Biochemist: The target is actin-related protein 2/3 complex subunit 5, from the Closterium peracerosum-strigosum-littorale complex.

Target sequence: MAEEEELAMGSDDEADAESPEEILGKIQDRSQRVNHFLSEGRVPEALKAAVSDPPIATRDQTCKDANWAVVQRALEAVEDVDGAIAGLKSEGCDTLMRYLYRALRTGEAALCARALRVHEKLTEKAGLGCIMRVMADRKHTV

Starting nanobody: QVQLVESGGGLVQAGGSLRLSCAASGSISINNTVGWYRQAPGKQRELVAAIIDGDITAYADSVKGRFTLSRDNAKNTVYLQMNSLKPEDTAVYYCNVGLRRNYWGQGTQVTVSS

Here is the predicted structure of the unmutated complex.
């Protein structure tokens, strides 16, 4: 009994736990929550939803790219940066920081300009430790 | 009854093109998430392209620039246009609609000869 239970739990960990279809399901749910909040003009809630439970453990780049599209949608709706990030806790701040660096890697002028404005305010809110944690973590990429 | 019908596979020379179709009937809507997967002999099934929430598209690095998703809502069908095909693309291709593990099509064989 314990062997069978351990094997099932251990198999999930050893096989990269989540399948692509399970990850896509979470991304769809996140997309729907983000779209709902944006339709109501609730940008802070949209951004918080967008950075919740990101697929950073998976090695499936297609899933990561799909989730980036959801985050980008929320990020591009941000106008009042301080207001948009005010409710983020430490984990949300770290996740947003990861996506800001992804945004900067695109090289797209308008997106980069927005990402830099958000990066400045996020650094003021969360401190340099946020940047250090994100930069040091080679296992959890977006 | 709900059914998925994959079609469009076949034998093609390297550099050629194929268009796969995933036609859904019954209560399944292609406005949900649709994933295209492929499985070569002896390999794990891999995600190659997806439409999320009817809107967001994503592609595996191995197919970016060569494969393109599109849809026809009137026919409740998603298409995978595959250009510049390579022998490495040889596999059985499956679509999955609605993110349900039990809603896989039967698969369509794509064989790319050198």
């Amino acid at each position: 009994m314990a062997e069978e239970e351990e094997l099932a739990m251990g198999s999930d960990d050893e096989a990269d736990a989540e399948s692509p279809e399970e990850i896509l399901g979470k991304i769809q749910d996140r997309s729907q929550r983000v779209n709902h909040f944006l339709s109501e003009g609730r940008v802070p809630e949209a951004l918080k939803a967008a950075v919740s439970d990101p697929p950073i453990a998976t090695r499936d780049q297609t899933c990561k790219d799909a989730n980036w599209a959801v985050v980008q949608r929320a990020l591009e709706a941000v106008e009042d940066v301080d207001g948009a990030i005010a409710g983020l806790k430490s984990e949300g701040c770290d996740t947003l920081m990861r996506y800001l660096y992804r945004a900067l890697r695109t090289g797209e002028a308008a997106l980069c300009a927005r990402a830099l404005r958000v990066h400045e305010k996020l650094t003021e809110k969360a401190g340099l430790g946020c940047i250090m944690r994100v930069m040091a973590d080679r296992k959890h990429t977006v | 009854q709900v059914q998925l019908v994959e079609s469009g596979g076949g034998l093609v020379q390297a550099g050629g093109s194929l268009r796969l179709s995933c036609a859904a009937s019954g209560s399944i809507s292609i406005n949900n998430t649709v994933g295209w997967y492929r499985q070569a002999p002896g390999k794990q099934r891999e995600l190659v392209a997806a439409i999320i929430d009817g809107d967001i598209t994503a592609y595996a690095d191995s197919v970016k620039g060569r494969f393109t998703l599109s849809r026809d809502n009137a026919k409740n069908t998603v298409y995978l246009q595959m250009n510049s095909l390579k022998p490495e693309d040889t596999a059985v291709y499956y679509c999955n609609v609605g993110l349900r593990r039990n809603y896989w099509g039967q698969g369509t064989q794509v064989t790319v000869s050198s």

Structural biologist: All structures and effects on binding here are computational predictions, and none has been measured experimentally.

Biochemist: Numbering the nanobody sequentially, what does Ala58Tyr do in CDR2?

Structural biologist: Ala58 packs against target Thr62 and Ala66. The variant scores far below the starting design, our first template. No reliable binding pose emerges, possibly because a ring is too large for the space a methyl group fills.

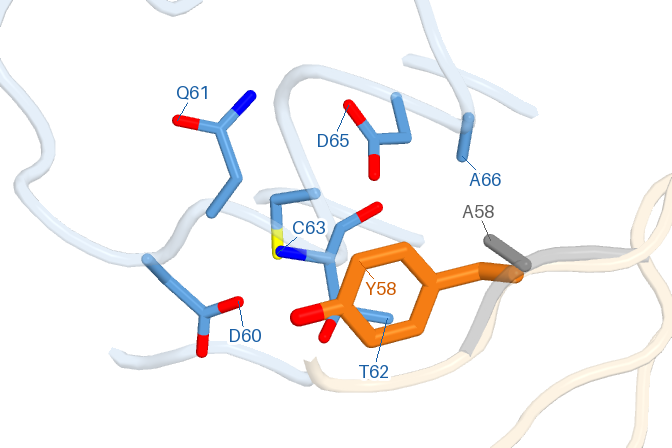
Ala58Tyr overlaid on the template's pose near target Thr62 and Ala66, with the old side chain gray, the new one orange and target residues blue. Only one of the repeated predictions is pictured each time, with dashes for its possible hydrogen bonds; the text goes by what most predictions agree on, which may be fewer bonds.

Biochemist: And Thr33Val + Ala58Phe?

Structural biologist: Thr33, in CDR1, rests on target Leu24 and Gln28 and hydrogen-bonds to the latter, while Ala58 meets target Thr62 and Ala66. Predicted affinity falls sharply, and the pose is uncertain. A second ring at 58 suggests crowding, though valine may contribute.

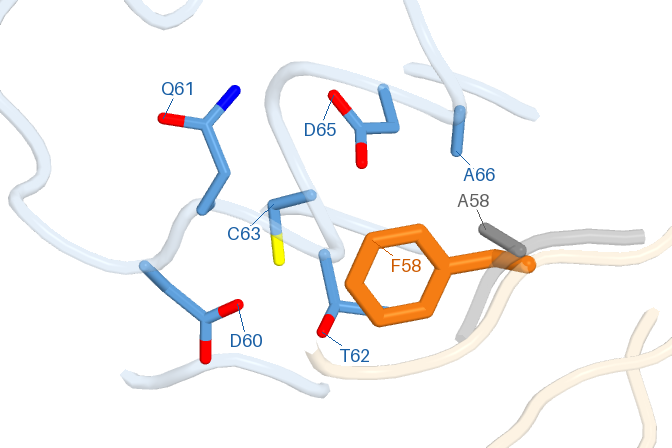
Ala58Phe overlaid on the template's pose near target Thr62 and Ala66.

Biochemist: What about Thr33Glu + Ile56Leu?

Structural biologist: Thr33 contacts target Leu24 and Gln28, and Ile56 in CDR2 covers target Ala69, Val70 and Arg73. The calculation strongly disfavors the pair and cannot place the binder with confidence. A charge against target Leu24 could be costly, but the two effects are inseparable.

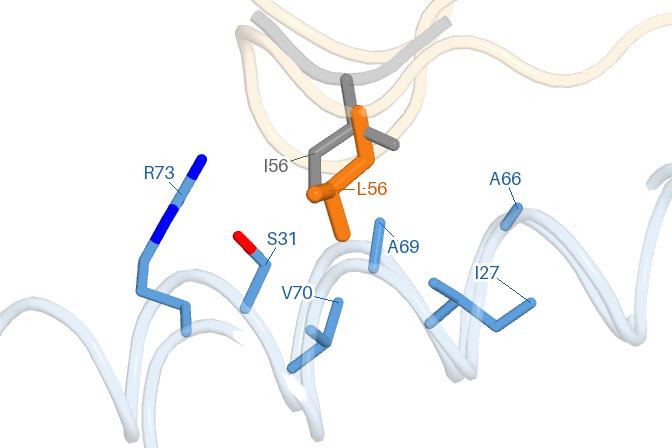
Ile56Leu overlaid on the template's pose beside target Ala69, Val70 and Arg73.

Biochemist: How does Asn32Tyr + Asp55Glu fare?

Structural biologist: Asn32 only grazes target Gln28, whereas Asp55 forms a salt bridge with target Arg73. The predicted effect is strongly negative. Glutamate keeps the charge, so its extra length or the tyrosine's bulk may matter, but there is no dependable pose to show which.

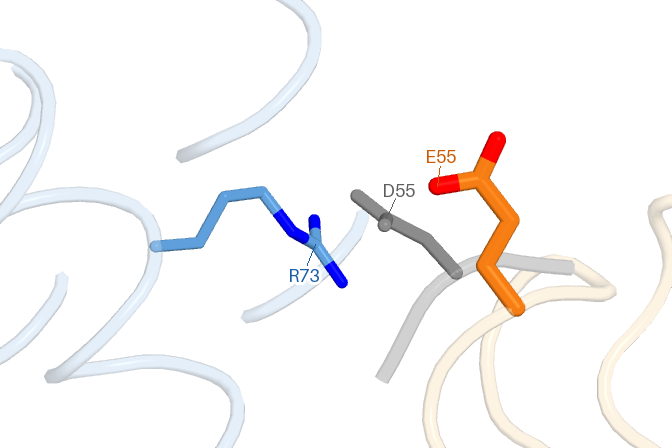
Asp55Glu with target Arg73.

Biochemist: What happens with Asn32Gly + Thr33Leu?

Structural biologist: Both old residues meet target Gln28, Asn32 faintly and Thr33 through hydrogen bonds and packing that extends to target Leu24. This variant scores above the template and replaces it. Gly32 still grazes Gln28, and Leu33 packs on both target residues without the hydrogen bonds. Better hydrophobic packing may outweigh their loss, or glycine may relax the loop.

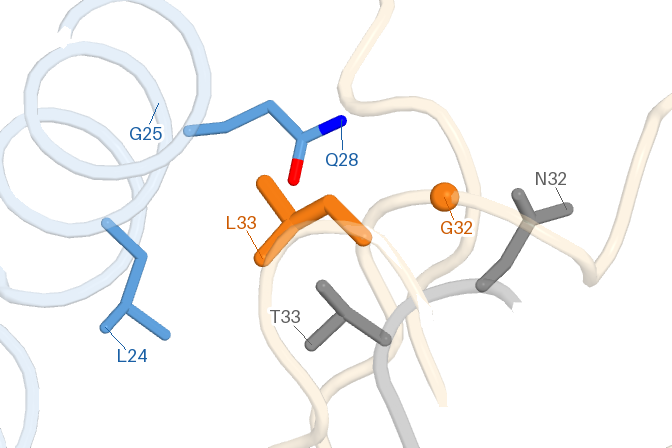
Thr33Leu and Asn32Gly beside target Leu24, Gly25 and Gln28.

Biochemist: What of Ile52Tyr + Asp55Gln?

Structural biologist: Ile52, in CDR2, nestles against target Leu24, Ile27 and Gln28, and Asp55 pairs with target Arg73. The combination is predicted to be highly deleterious, with no trustworthy pose. It enlarges a packed side chain and removes a salt bridge's charge, and either could be responsible.

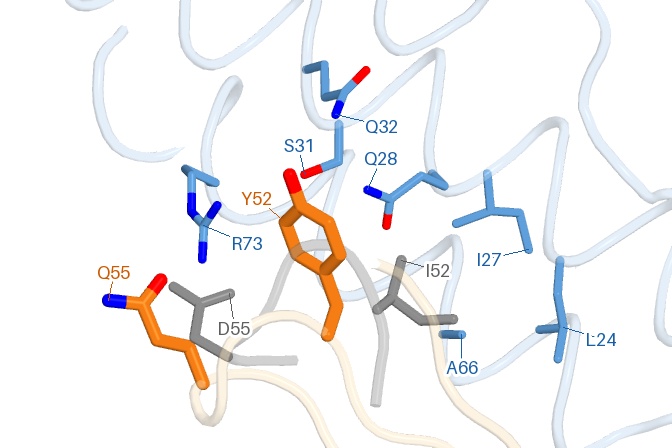
Ile52Tyr and Asp55Gln overlaid on the template's pose near target Leu24, Ile27, Gln28 and Arg73.

Biochemist: And Ile52Pro + Tyr59Phe?

Structural biologist: Ile52 has those same three partners, while Tyr59 just brushes target Thr62. Predicted affinity falls steeply, and the binder's placement is unresolved. Proline offers less reach and constrains the backbone, making it the likelier cause, though neither substitution appears alone.

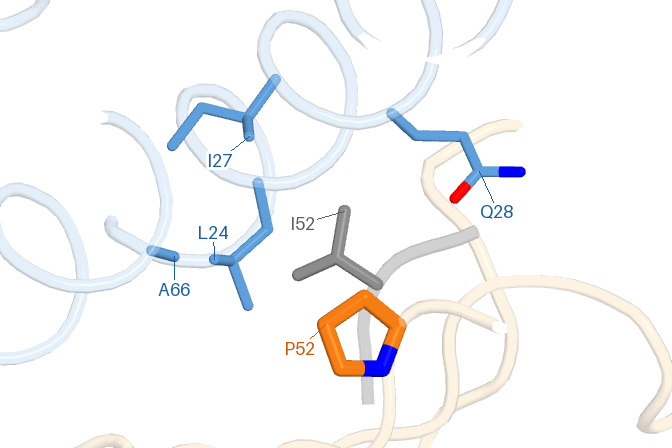
Ile52Pro overlaid on the template's pose by target Leu24, Ile27 and Gln28.

Biochemist: What does Gly32Tyr + Asp53Thr do?

Structural biologist: Gly32 skims target Gln28. Asp53 hydrogen-bonds to target Ser31 and Asn35 and, through its backbone, to Gln28. The variant scores far below the template. Tyr32 makes only glancing contact with target Gln28 and Gln32, and Thr53 bonds to target Gln28 and Ser31 but not Asn35. Binder Ala58 gains contacts, but Ile52 loses target Leu24 and Gln28 and Asp55 loses its salt bridge, suggesting that CDR2 shifts unfavorably.

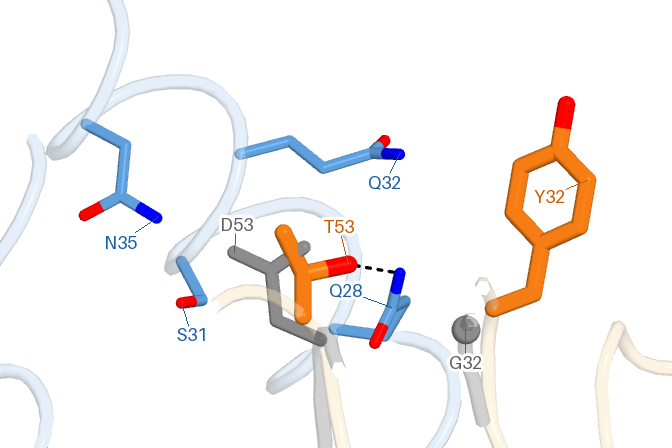
Asp53Thr and Gly32Tyr with target Gln28, Ser31, Gln32 and Asn35.

Biochemist: How about Ile52Phe + Asp53Glu?

Structural biologist: Ile52 packs on target Leu24, Ile27 and Gln28, next to Asp53's bonds with target Gln28, Ser31 and Asn35. The pair is heavily disfavored by the calculation and yields no convincing pose. Both side chains grow, perhaps beyond what this close fit allows.

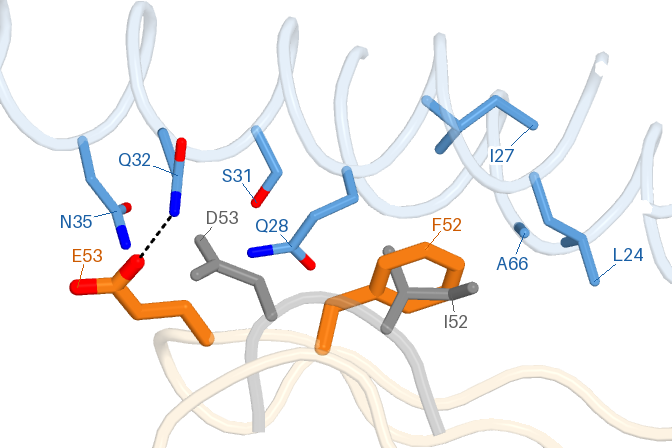
Ile52Phe and Asp53Glu near target Leu24, Ile27, Gln28, Ser31 and Asn35.

Biochemist: What about Leu33Tyr?

Structural biologist: Leu33 lies against target Leu24 and Gln28. The predicted effect is large and negative. Tyr33 still packs on Leu24 and makes a backbone hydrogen bond to Gln28, and new hydrogen bonds appear elsewhere. However, binder Leu47 and Ala50 both lose target Leu24, and Leu47 also loses target Pro20. The ring may push its neighbors off this hydrophobic patch.

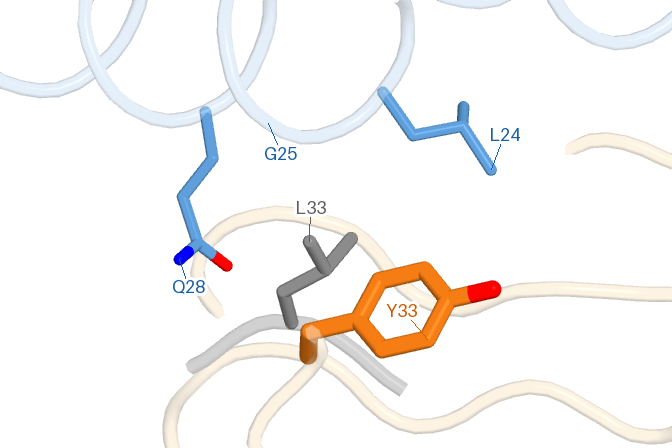
Leu33Tyr beside target Leu24, Gly25 and Gln28.

Biochemist: And Gly32Glu + Ile52Phe?

Structural biologist: Gly32 hardly reaches target Gln28, while Ile52 sits on target Leu24, Ile27 and Gln28. Predicted affinity falls a long way, leaving the pose in doubt. Every variant with an aromatic at 52 fares poorly, consistent with limited room, but each carries a second substitution.

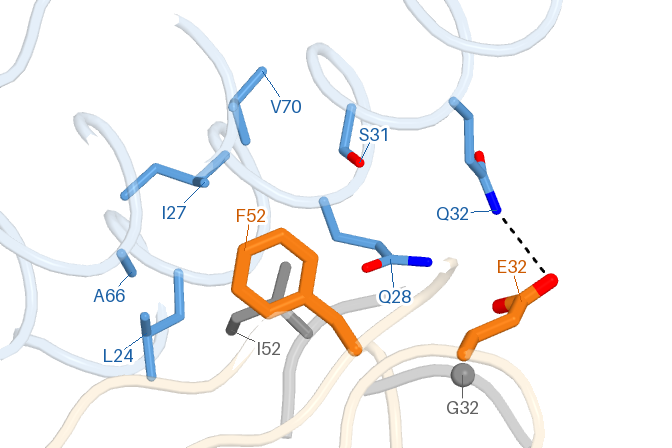
Ile52Phe and Gly32Glu near target Leu24, Ile27, Gln28 and Gln32.

Biochemist: What does Asp53His do?

Structural biologist: Asp53 hydrogen-bonds to target Gln28, Ser31 and Asn35. This single substitution is predicted to be strongly deleterious, and no credible pose remains. Together with the threonine and glutamate variants, it suggests that these polar partners suit a short carboxylate.

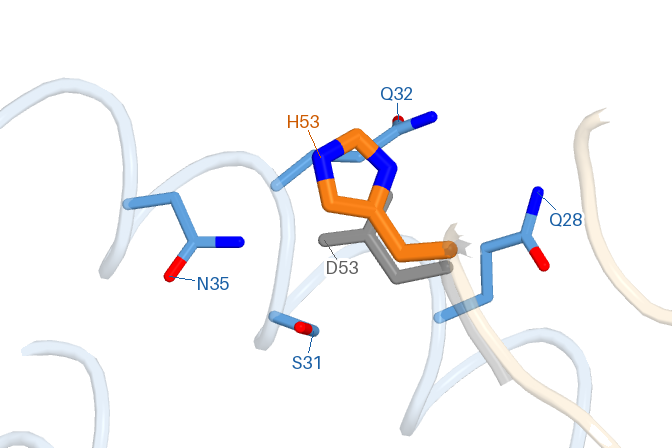
Asp53His with target Gln28, Ser31, Gln32 and Asn35.

Biochemist: And Leu33Asn?

Structural biologist: Leu33 packs on target Leu24 and Gln28. The variant scores below the template by a wide margin, without a settled pose. Asparagine is close to leucine in shape but polar, so hydrophobic contact probably matters here.

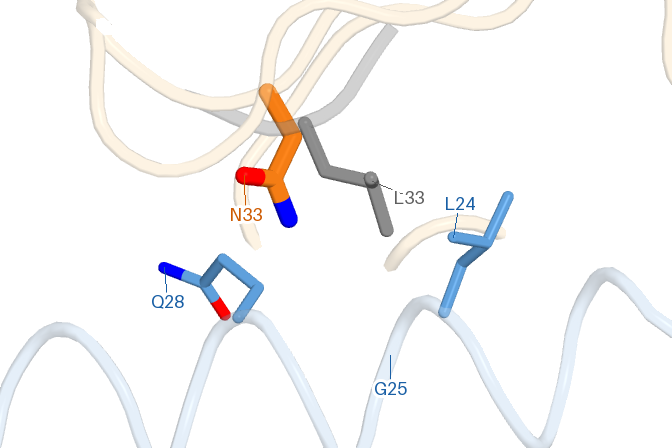
Leu33Asn near target Leu24, Gly25 and Gln28.

Biochemist: What happens with Gly98Arg in CDR3?

Structural biologist: Gly98 has no consistent target contact. Predicted affinity rises, and this becomes the template. Arg98 packs on target Gly25, hydrogen-bonds to its backbone and forms a salt bridge with target Asp29. Binder Asn102 gains contact with target Glu21, although Ala50 slips from target Leu24. The long, positive side chain probably helps by reaching an unused acidic partner.

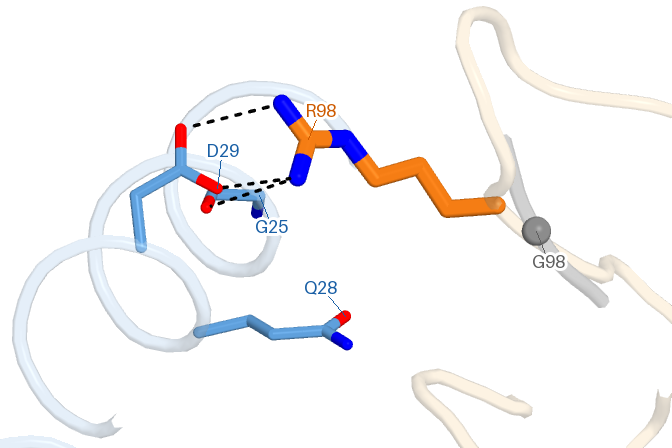
Gly98Arg with target Gly25, Gln28 and Asp29.

Biochemist: How does Ala50Val + Leu99Asp fare?

Structural biologist: Ala50, in CDR2, now scarcely reaches target Leu24, and Leu99 in CDR3 has no stable partner. The calculation favors the pair, so both enter the template. Val50 packs on target Leu24, Asp99 has no stable partner either, and binder Tyr37 loses target Glu21. Valine plausibly fills a small gap, though an indirect contribution from aspartate cannot be excluded.

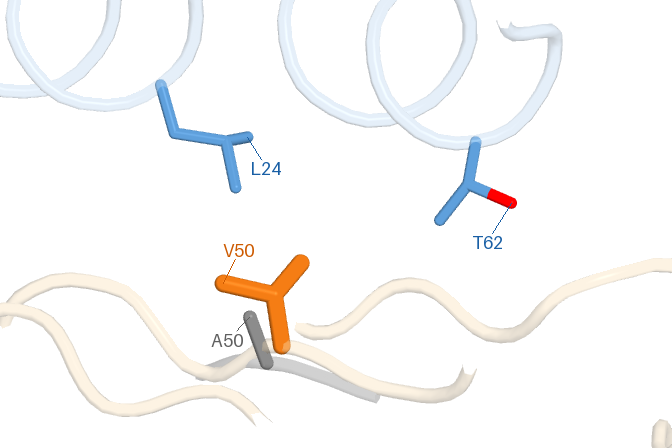
Ala50Val beside target Leu24 and Thr62.

Biochemist: And Leu33Ile + Ile56Leu?

Structural biologist: Leu33 contacts target Leu24 and Gln28, and Ile56 now lies on target Ala66 and Ala69. The predicted effect is negative, so the template stays. Ile33 keeps both partners, but Leu56 keeps only Ala69. Binder Tyr37 gains target Pro20, while Arg98 loses its hydrogen bonds and salt bridge. Merely moving a branch point may thus alter how the binder sits.

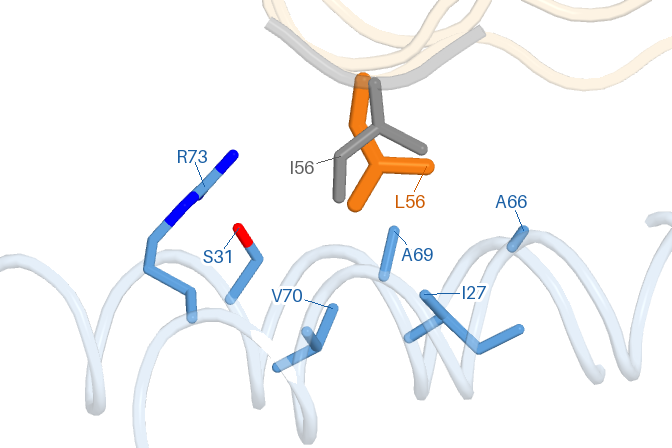
Ile56Leu near target Ala66, Ala69, Val70 and Arg73.

Biochemist: Which design is best overall?

Structural biologist: The one carrying Asn32Gly + Thr33Leu + Ala50Val + Gly98Arg + Leu99Asp. It scores far above the start, and its interface is predicted with confidence.

Final nanobody: QVQLVESGGGLVQAGGSLRLSCAASGSISINGLVGWYRQAPGKQRELVAVIIDGDITAYADSVKGRFTLSRDNAKNTVYLQMNSLKPEDTAVYYCNVRDRRNYWGQGTQVTVSS

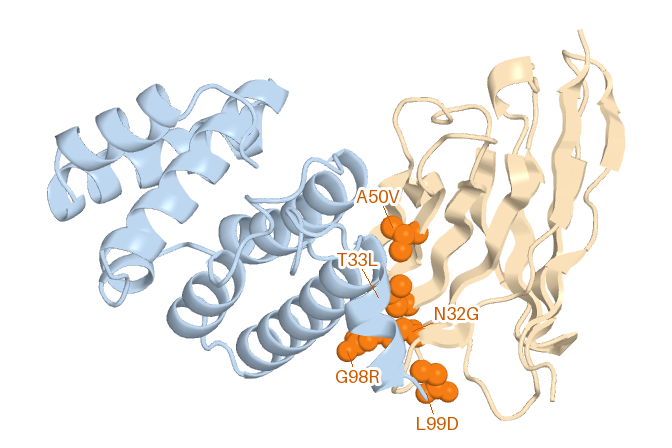
The final complex, with the target pale blue, the binder pale orange and side chains that differ from the start as orange spheres.

Biochemist: What does this target want from a binder?

Structural biologist: The predictions favor closely fitted aliphatic side chains on its helices. Binder Leu33, Leu47 and Val50 gather around target Leu24, Ile52 meets target Ile27 and Gln28, and Ile56 and the small Ala58 cover target Ala66, with Ile56 also reaching Ala69.

Polar partners complete the modeled interface. Binder Asp53 hydrogen-bonds to target Gln28 and Gln32, Asp55 pairs with target Arg73, and Arg98 reaches target Gly25, Gln28 and Asp29. In the framework, whose contacts no variant probes directly, Arg45 and Lys64 form salt bridges with target Glu21 and Asp65.

The calculations argue against tyrosine at 33 or 58, asparagine at 33 and histidine at 53. Less certainly, since the evidence comes from paired substitutions, they disfavor large residues at 32, rings at 52, leucine at 56 and replacing Asp55. They favor keeping the packing snug and adding a complementary charge where a target side chain is free to meet it.